# Nanobody variants against a DUF2019 protein

The target is a DUF2019 domain-containing protein from Cystobacterineae. Its binding site is mostly helical, bringing together helices from the first half of the chain with a helix and loop near the C-terminus.

Target sequence: MIARKFQKATSEELVEEYARAAVDYERALNAADSRTANRAQDRLTEAYRELRNRAAASMLLPLLQSEDEIIRSFVATHALEFAPEHGEPVLLWLAGRPGPHRTPAKYALKAWREGTLKFP

Starting nanobody (VHH) sequence: EVQLVESGGRLVRTGGSLRLSCAASGSTSSIMFMGWFRQAPGKEREVVAEINLEEGYTWHADFVKGRFTISRDNAKNTVYLQMNSLKPEDTAVYYCAAFDLEEDSLYWGQGTQVTVSS

Backbone model:
Amino acid sequence: MIARKFQKATSEELVEEYARAAVDYERALNAADSRTANRAQDRLTEAYRELRNRAAASMLLPLLQSEDEIIRSFVATHALEFAPEHGEPVLLWLAGRPGPHRTPAKYALKAWREGTLKFP
Amino acid sequence: EVQLVESGGRLVRTGGSLRLSCAASGSTSSIMFMGWFRQAPGKEREVVAEINLEEGYTWHADFVKGRFTISRDNAKNTVYLQMNSLKPEDTAVYYCAAFDLEEDSLYWGQGTQVTVSS
Repeated sequence: MIARKFQKATSEELVEEYARAAVDYERALNAADSRTANRAQDRLTEAYRELRNRAAASMLLPLLQSEDEIIRSFVATHALEFAPEHGEPVLLWLAGRPGPHRTPAKYALKAWREGTLKFP
Repeated sequence: EVQLVESGGRLVRTGGSLRLSCAASGSTSSIMFMGWFRQAPGKEREVVAEINLEEGYTWHADFVKGRFTISRDNAKNTVYLQMNSLKPEDTAVYYCAAFDLEEDSLYWGQGTQVTVSS
């Protein structure tokens, strides 16, 4: 059996990768590089899934205080699954503001409230 | 994997019209909505229009309201953007995006260039 990259990472290192992937996603979009942005999003999702597998997703909650709105946006959405009382207020705030995070926040909230948002 | 392919971008005159298409393929069963975004040189990517694939509700940004219309093919994973009364400020690369089960699962196409000349 061969260890995965994430199987050797500590949960703290996974939180760091999550945050780094979020920043990389935004930088790629600003550079009009959709391929790199899509890959960064995959990295972020994989880190979340591993944290969830370890029952450690709550380690992401301090990132709701990040100065980077992109980090707050991603964490708030995932928090709808494991800590919705923390995720929903942040998404509401993002949905009420102009900018690139408004639309994703609106749709995540709508789908979550209707019971159709899934976290595979 | 979701794959998104945009088409229809070209050079048009001010006041002209274009129709953009985006075909989704691959793992499409979990896509909740699709949308059009645009990015002009040196600017942030901005949302233009969105459609909820299950319910059919649409949304359009104020700067395109009354000029652009998002629509979908009833039987397929294809969305369209009808662009009327084009202005030079509409010049941008237009990107299709698909929102999958999680908001952080926005998949992006590689874009199609729209250029509106004076």

All structures and outcomes here are computed rather than measured, with each verdict drawn from a predicted interface. Residues are numbered sequentially along each chain, not by an antibody scheme. Each step changes the current lead, the best design so far, and is compared with it.

## Glu50Trp

What happens when tryptophan replaces Glu50 in the binder's CDR2?

The predicted effect is strongly negative. Glu50 lies against the target's Thr103 and Tyr107 and hydrogen-bonds to both, whereas the tryptophan variant cannot be placed reliably on the target. A bulky indole probably fits poorly where a carboxylate accepts bonds from hydroxyl groups. The starting design remains the current lead.

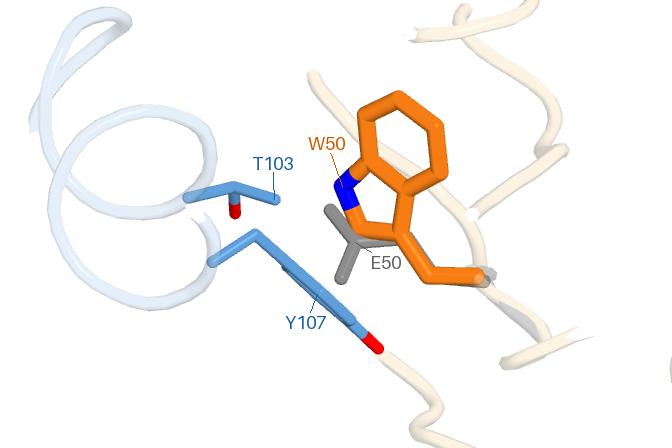
Glu50Trp is laid onto the earlier design's pose, with the old side chain gray, the new one orange, and target residues Thr103 and Tyr107 blue. Here and below, any dashes link polar atoms that lie close in one sampled model; the text goes by what most predictions agree on, which may be fewer bonds.

## Leu106Ile

How does the binder fare when Leu106 in CDR3 becomes its isomer, isoleucine?

This change has a negative predicted effect and is dropped. Leu106 hydrogen-bonds through its backbone to the target's Gln41, but with isoleucine no dependable binding arrangement emerges. Branching closer to the main chain may disturb the local fit, although the contacts cannot confirm this.

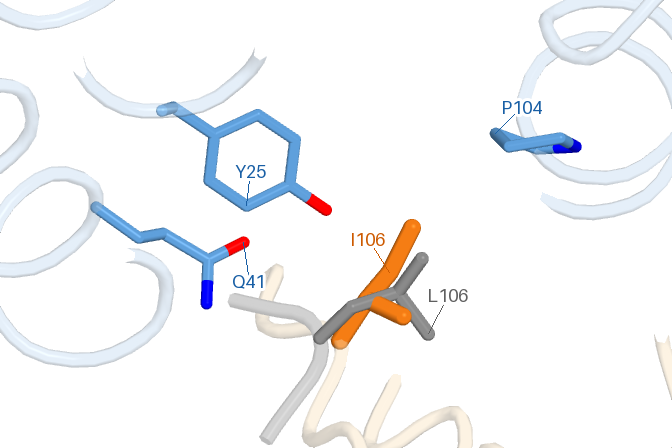
Leu106Ile is shown with target residues Tyr25, Gln41 and Pro104.

## Leu101Val

What comes of shortening Leu101 in CDR3 to valine?

The predicted effect is positive, and this variant becomes the current lead. Leucine only grazes the target's Thr116, Leu117 and Lys118, while valine forms a backbone-to-backbone hydrogen bond with Lys118. The smaller side chain may help the two main chains meet in this setting. Elsewhere, binder Phe33 gains contact with target Lys110, while binder Gln39 loses its bond to target Leu29.

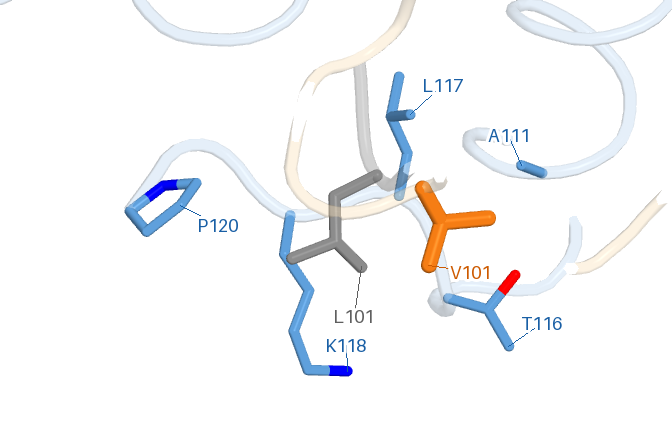
Leu101Val appears beside target residues Thr116, Leu117 and Lys118.

## Asp104Ala

What if Asp104 in CDR3 is trimmed to alanine?

A large positive effect is predicted, and Ala104 joins Val101 in the current lead. The aspartate rests against the target's Phe119; alanine keeps that contact and adds Leu117. Burying a carboxylate among nonpolar groups is costly, so a methyl group plausibly suits this patch better. Framework contacts also appear, from binder Gln39, Glu44 and Arg45 to target Leu29, Pro100 and Ser34, respectively.

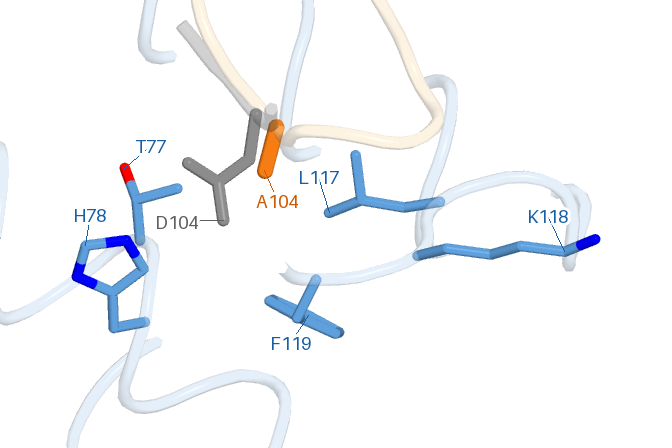
Asp104Ala is drawn among target residues including His78, Leu117 and Phe119.

## Glu54Phe/Trp59Leu

How does CDR2 take phenylalanine at position 54 together with leucine at 59?

The pair has a positive predicted effect, and both changes are carried forward. Neither position holds a stable contact with the target before or after, so direct contacts do not explain the gain, and neither change can be credited alone. Elsewhere, binder Met32 gains contact with target Ala111 as binder Val101 loses it, and binder Glu50 gives up its hydrogen bond to target Thr103.

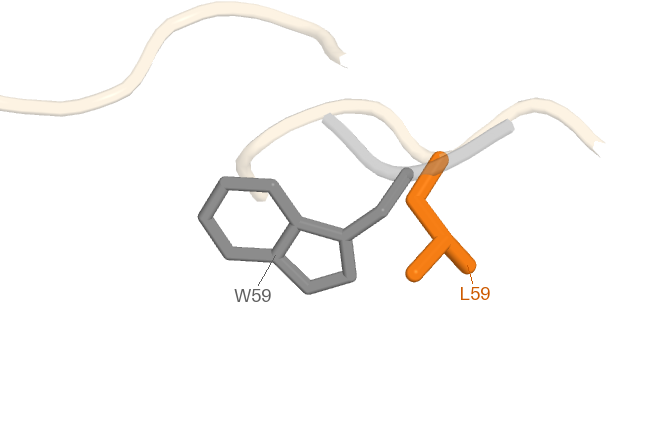
Trp59Leu is shown with no target residue close enough to draw.

## Glu55Asp

Does it matter if the acid at CDR2 position 55 is one carbon shorter?

The predicted effect is neutral, so Glu55 stays. Glutamate forms a salt bridge with the target's Lys110 but also sits near the like-charged Glu114. Aspartate keeps no lasting contact with either, so the lost attraction and the relieved repulsion may roughly cancel.

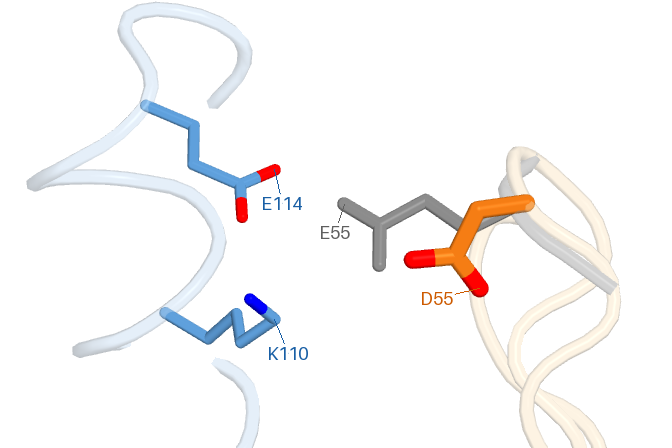
Glu55Asp is shown with target residues Lys110 and Glu114.

## Glu102Trp

What does tryptophan do in place of Glu102 in CDR3?

It has no appreciable predicted effect and is not kept. Glutamate skims the target's Lys118, Phe119 and Pro120, while tryptophan settles against Lys118. An indole can lie along a lysine's aliphatic stem, but here that contact seems to add little.

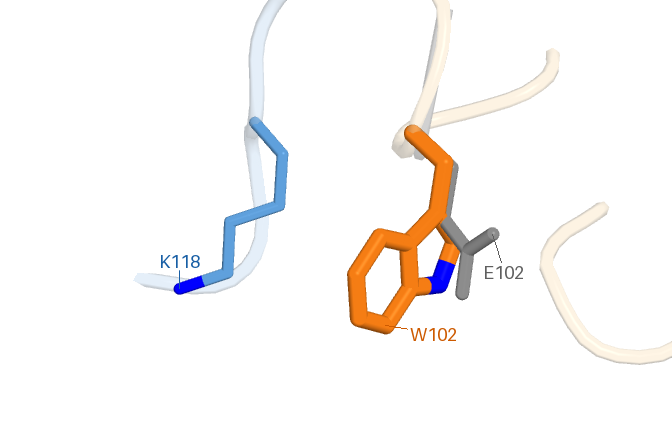
Glu102Trp appears next to target residue Lys118.

## Tyr107Phe

What follows from removing the hydroxyl of the binder's own Tyr107, in CDR3?

The step is predicted to be neutral, leaving the current lead unchanged. Either ring makes only glancing contact with the target's Asn38, Gln41 and Asp42, which suggests that the hydroxyl does little at this interface.

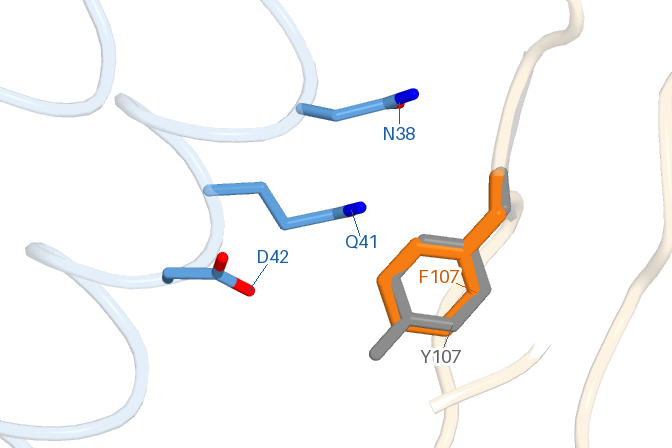
The binder's Tyr107Phe is drawn with target residues Asn38, Gln41 and Asp42.

## Phe99Tyr/Ser105Asp

How does a more polar CDR3 compare, with tyrosine at 99 and aspartate at 105?

Together they have a neutral predicted effect, and neither is adopted. Tyrosine preserves phenylalanine's packing against the target's Tyr107, Ala108 and Leu117. Serine only brushes target Gln41 and Thr45, whereas aspartate leans on the former and hydrogen-bonds to the latter. The new bond may merely repay the cost of shedding water, or the two changes may offset each other.

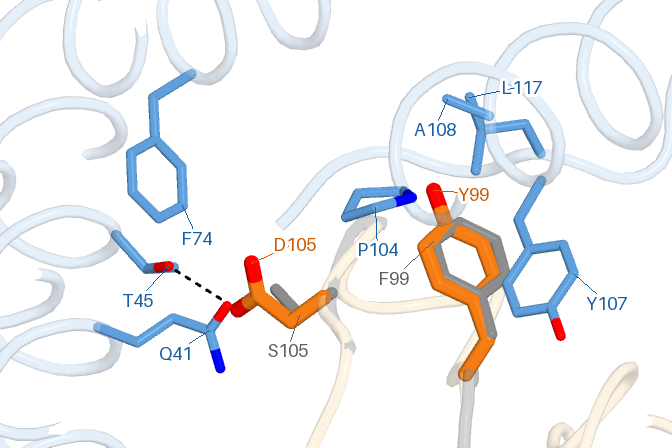
Phe99Tyr/Ser105Asp is shown with target residues including Gln41, Thr45, Tyr107, Ala108 and Leu117.

## Phe33Leu

What is the result of exchanging Phe33 in CDR1 for leucine?

Here the predicted effect is negative, and Phe33 is retained. Its ring spans the target's Tyr107 and Lys110, while leucine reaches only Tyr107. A broad aromatic face probably covers this stretch of helix better than a smaller, branched side chain.

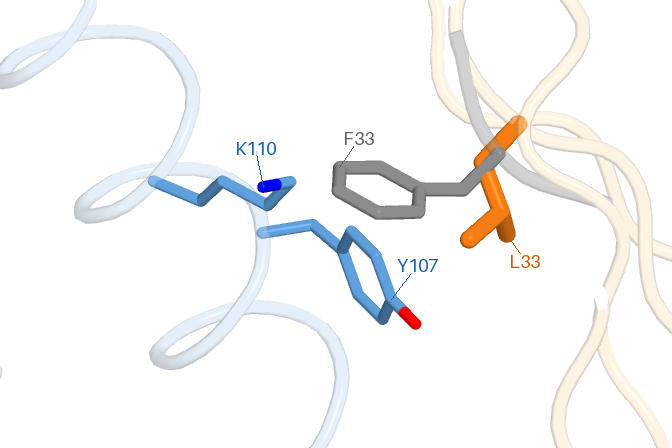
Phe33Leu appears beside target residues Tyr107 and Lys110.

## Val101Leu/Ser105Asn

What if CDR3 position 101 returns to leucine while Ser105 becomes asparagine?

The combined predicted effect is neutral, so the current lead stands. Position 101 shifts its packing from the target's Leu117 to Thr116 and keeps the backbone bond to Lys118, while asparagine rests on target Gln41. Binder Glu102 and Glu103 gain contacts, and binder Leu106 parts from target Tyr107. Leucine may be tolerated in this setting because the backbone bond survives, though the paired change leaves that uncertain.

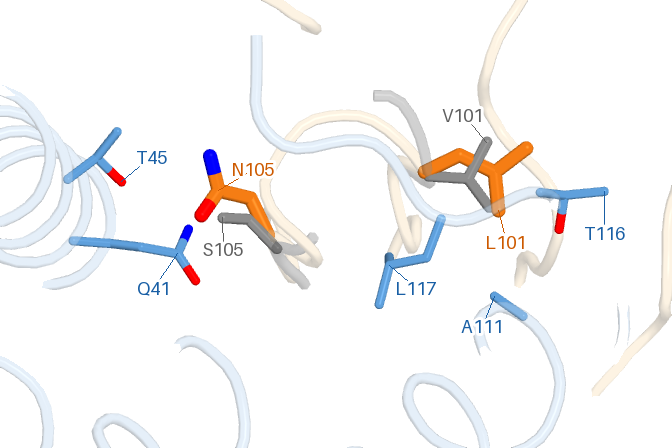
Val101Leu/Ser105Asn is drawn with target residues including Gln41, Thr116 and Leu117.

## Glu103Ile

How does nonpolar isoleucine serve in place of Glu103 in CDR3?

Its predicted effect is negligible, and glutamate stays. Glu103 lies at the fringe of the target's Arg49, Lys118 and Pro120, and isoleucine only just reaches Arg49. Despite the basic residues nearby, the acid appears to contribute little.

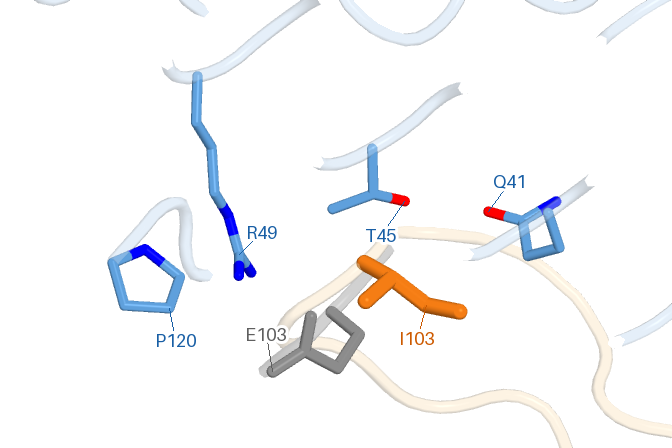
Glu103Ile is shown with target residues Gln41, Thr45, Arg49 and Pro120.

## Val101Thr

What happens when Val101 in CDR3 becomes threonine, similar in shape but polar?

The prediction is for a neutral effect, so valine remains. Threonine loses the packing against the target's Leu117 but holds the backbone bond to Lys118. That bond seems to count for more than the side-chain contact.

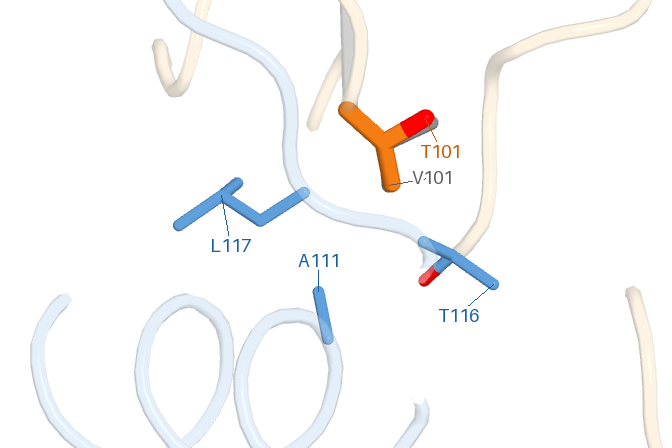
Val101Thr appears with target residues Ala111, Thr116 and Leu117.

## Met34Trp

How does the design respond when Met34 in CDR1 is enlarged to tryptophan?

The predicted effect is neutral, and the change is set aside. Methionine scarcely meets the target's Tyr107, and tryptophan has no persistent target contact. Binder Phe54 gains contact with target Thr116 while binder Glu50 loses a salt bridge to target Lys106, shifts that may balance out.

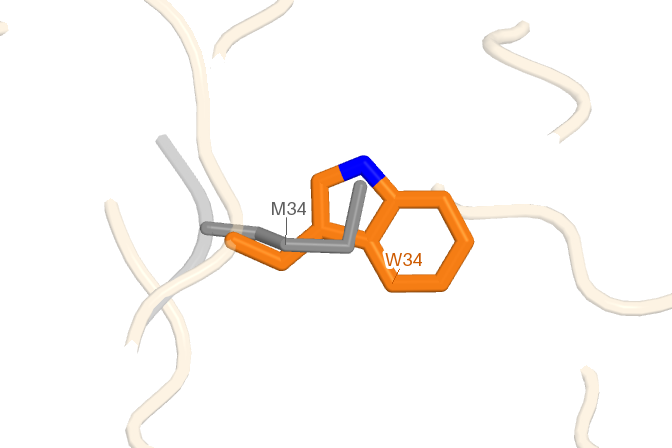
Met34Trp is shown with no target residue near enough to include.

## Leu106Tyr

What does an aromatic tyrosine bring to CDR3 position 106?

A strongly negative effect is predicted, so leucine stays. Both residues bond through the backbone to the target's Gln41 and lie against its Tyr107. Tyrosine adds contact with target Pro104, and binder Ala104 gains a backbone bond to target Lys118, so the contacts do not explain the decline. Taken with the isoleucine result, it suggests a space that suits leucine's particular shape.

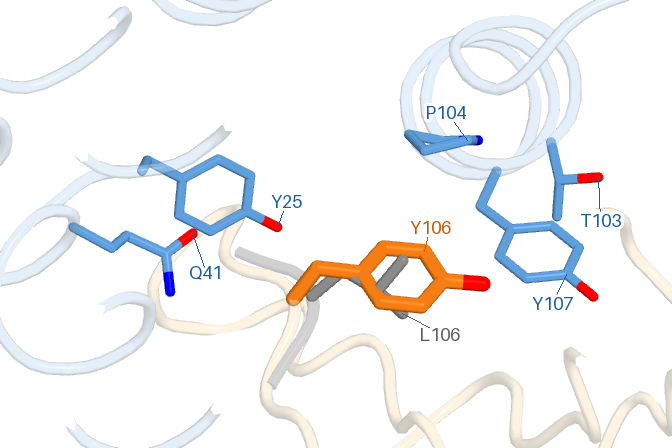
Leu106Tyr is drawn among target residues Tyr25, Gln41, Thr103, Pro104 and Tyr107.

## Phe99Ile/Tyr107Phe

Where does CDR3 stand with isoleucine at 99 and phenylalanine at 107?

The predicted effect is large and negative, and neither change is kept. Phe99 touches the target's Tyr107, Ala108 and Leu117, whereas isoleucine retains only Tyr107. Binder Val101 also loses target Leu117, and binder Leu106 loses target Tyr107, although binder Glu102 and Ala104 gain contacts. The binder's Phe107 remains peripheral, and since Tyr107Phe alone is neutral, losing the ring at 99 is the likely cause.

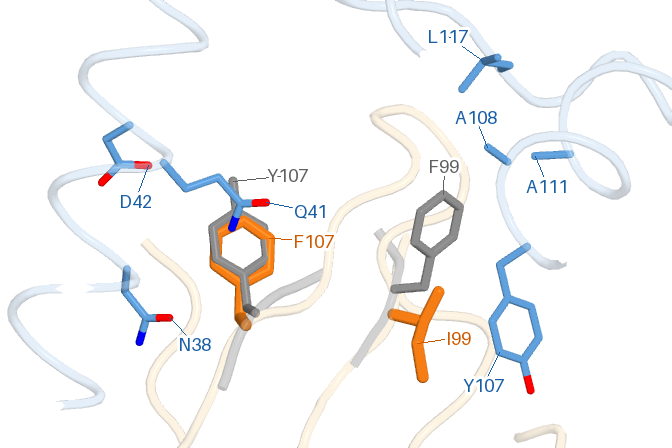
Phe99Ile/Tyr107Phe is shown with target residues including Asn38, Gln41, Tyr107, Ala108 and Leu117.

## Glu54Phe/Trp59Leu/Leu101Val/Asp104Ala

The best design overall carries these four changes. It ranks far above the start in predicted binding, and its interface is modelled with confidence.

Final sequence: EVQLVESGGRLVRTGGSLRLSCAASGSTSSIMFMGWFRQAPGKEREVVAEINLFEGYTLHADFVKGRFTISRDNAKNTVYLQMNSLKPEDTAVYYCAAFDVEEASLYWGQGTQVTVSS

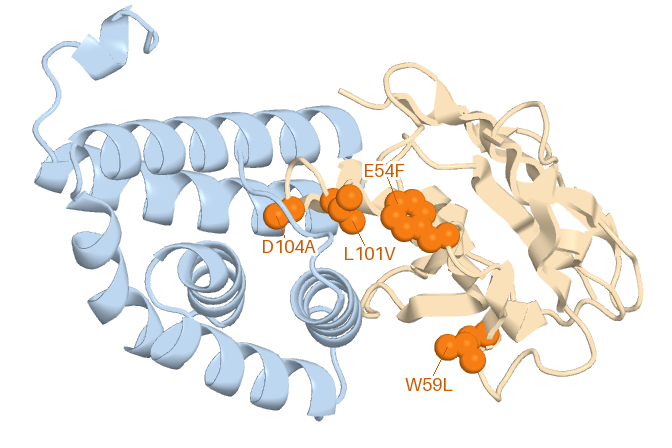
The whole final complex is shown with the target pale blue, the binder pale orange, and side chains that differ from the start as orange spheres.

## What this target wants from a binder

The predictions favor a binder that surrounds the target's Tyr107, using aromatic rings at binder positions 33 and 99, leucine at 106 and glutamate at 50. That glutamate hydrogen-bonds to the tyrosine and pairs with target Lys106.

Along the target's C-terminal loop, they favor small, nonpolar alanine at binder position 104, against target Leu117, and a backbone bond from position 101 to target Lys118, which valine and threonine both support. Phe54 and Leu59 are favored as a pair, for reasons the contacts leave open. The binder's framework also takes part, with Arg45 and Trp108 against target Leu29 and Trp108 bonded to target Tyr25 and Asn38, though no step tests these residues.

Binder positions 34, 55, 102, 103, 105 and 107 accept the substitutions tried without predicted gain. The predictions argue against tryptophan at 50, aspartate at 104, aliphatic replacements for the rings at 33 and probably 99, and isoleucine or tyrosine at 106, even where the replacement adds contacts.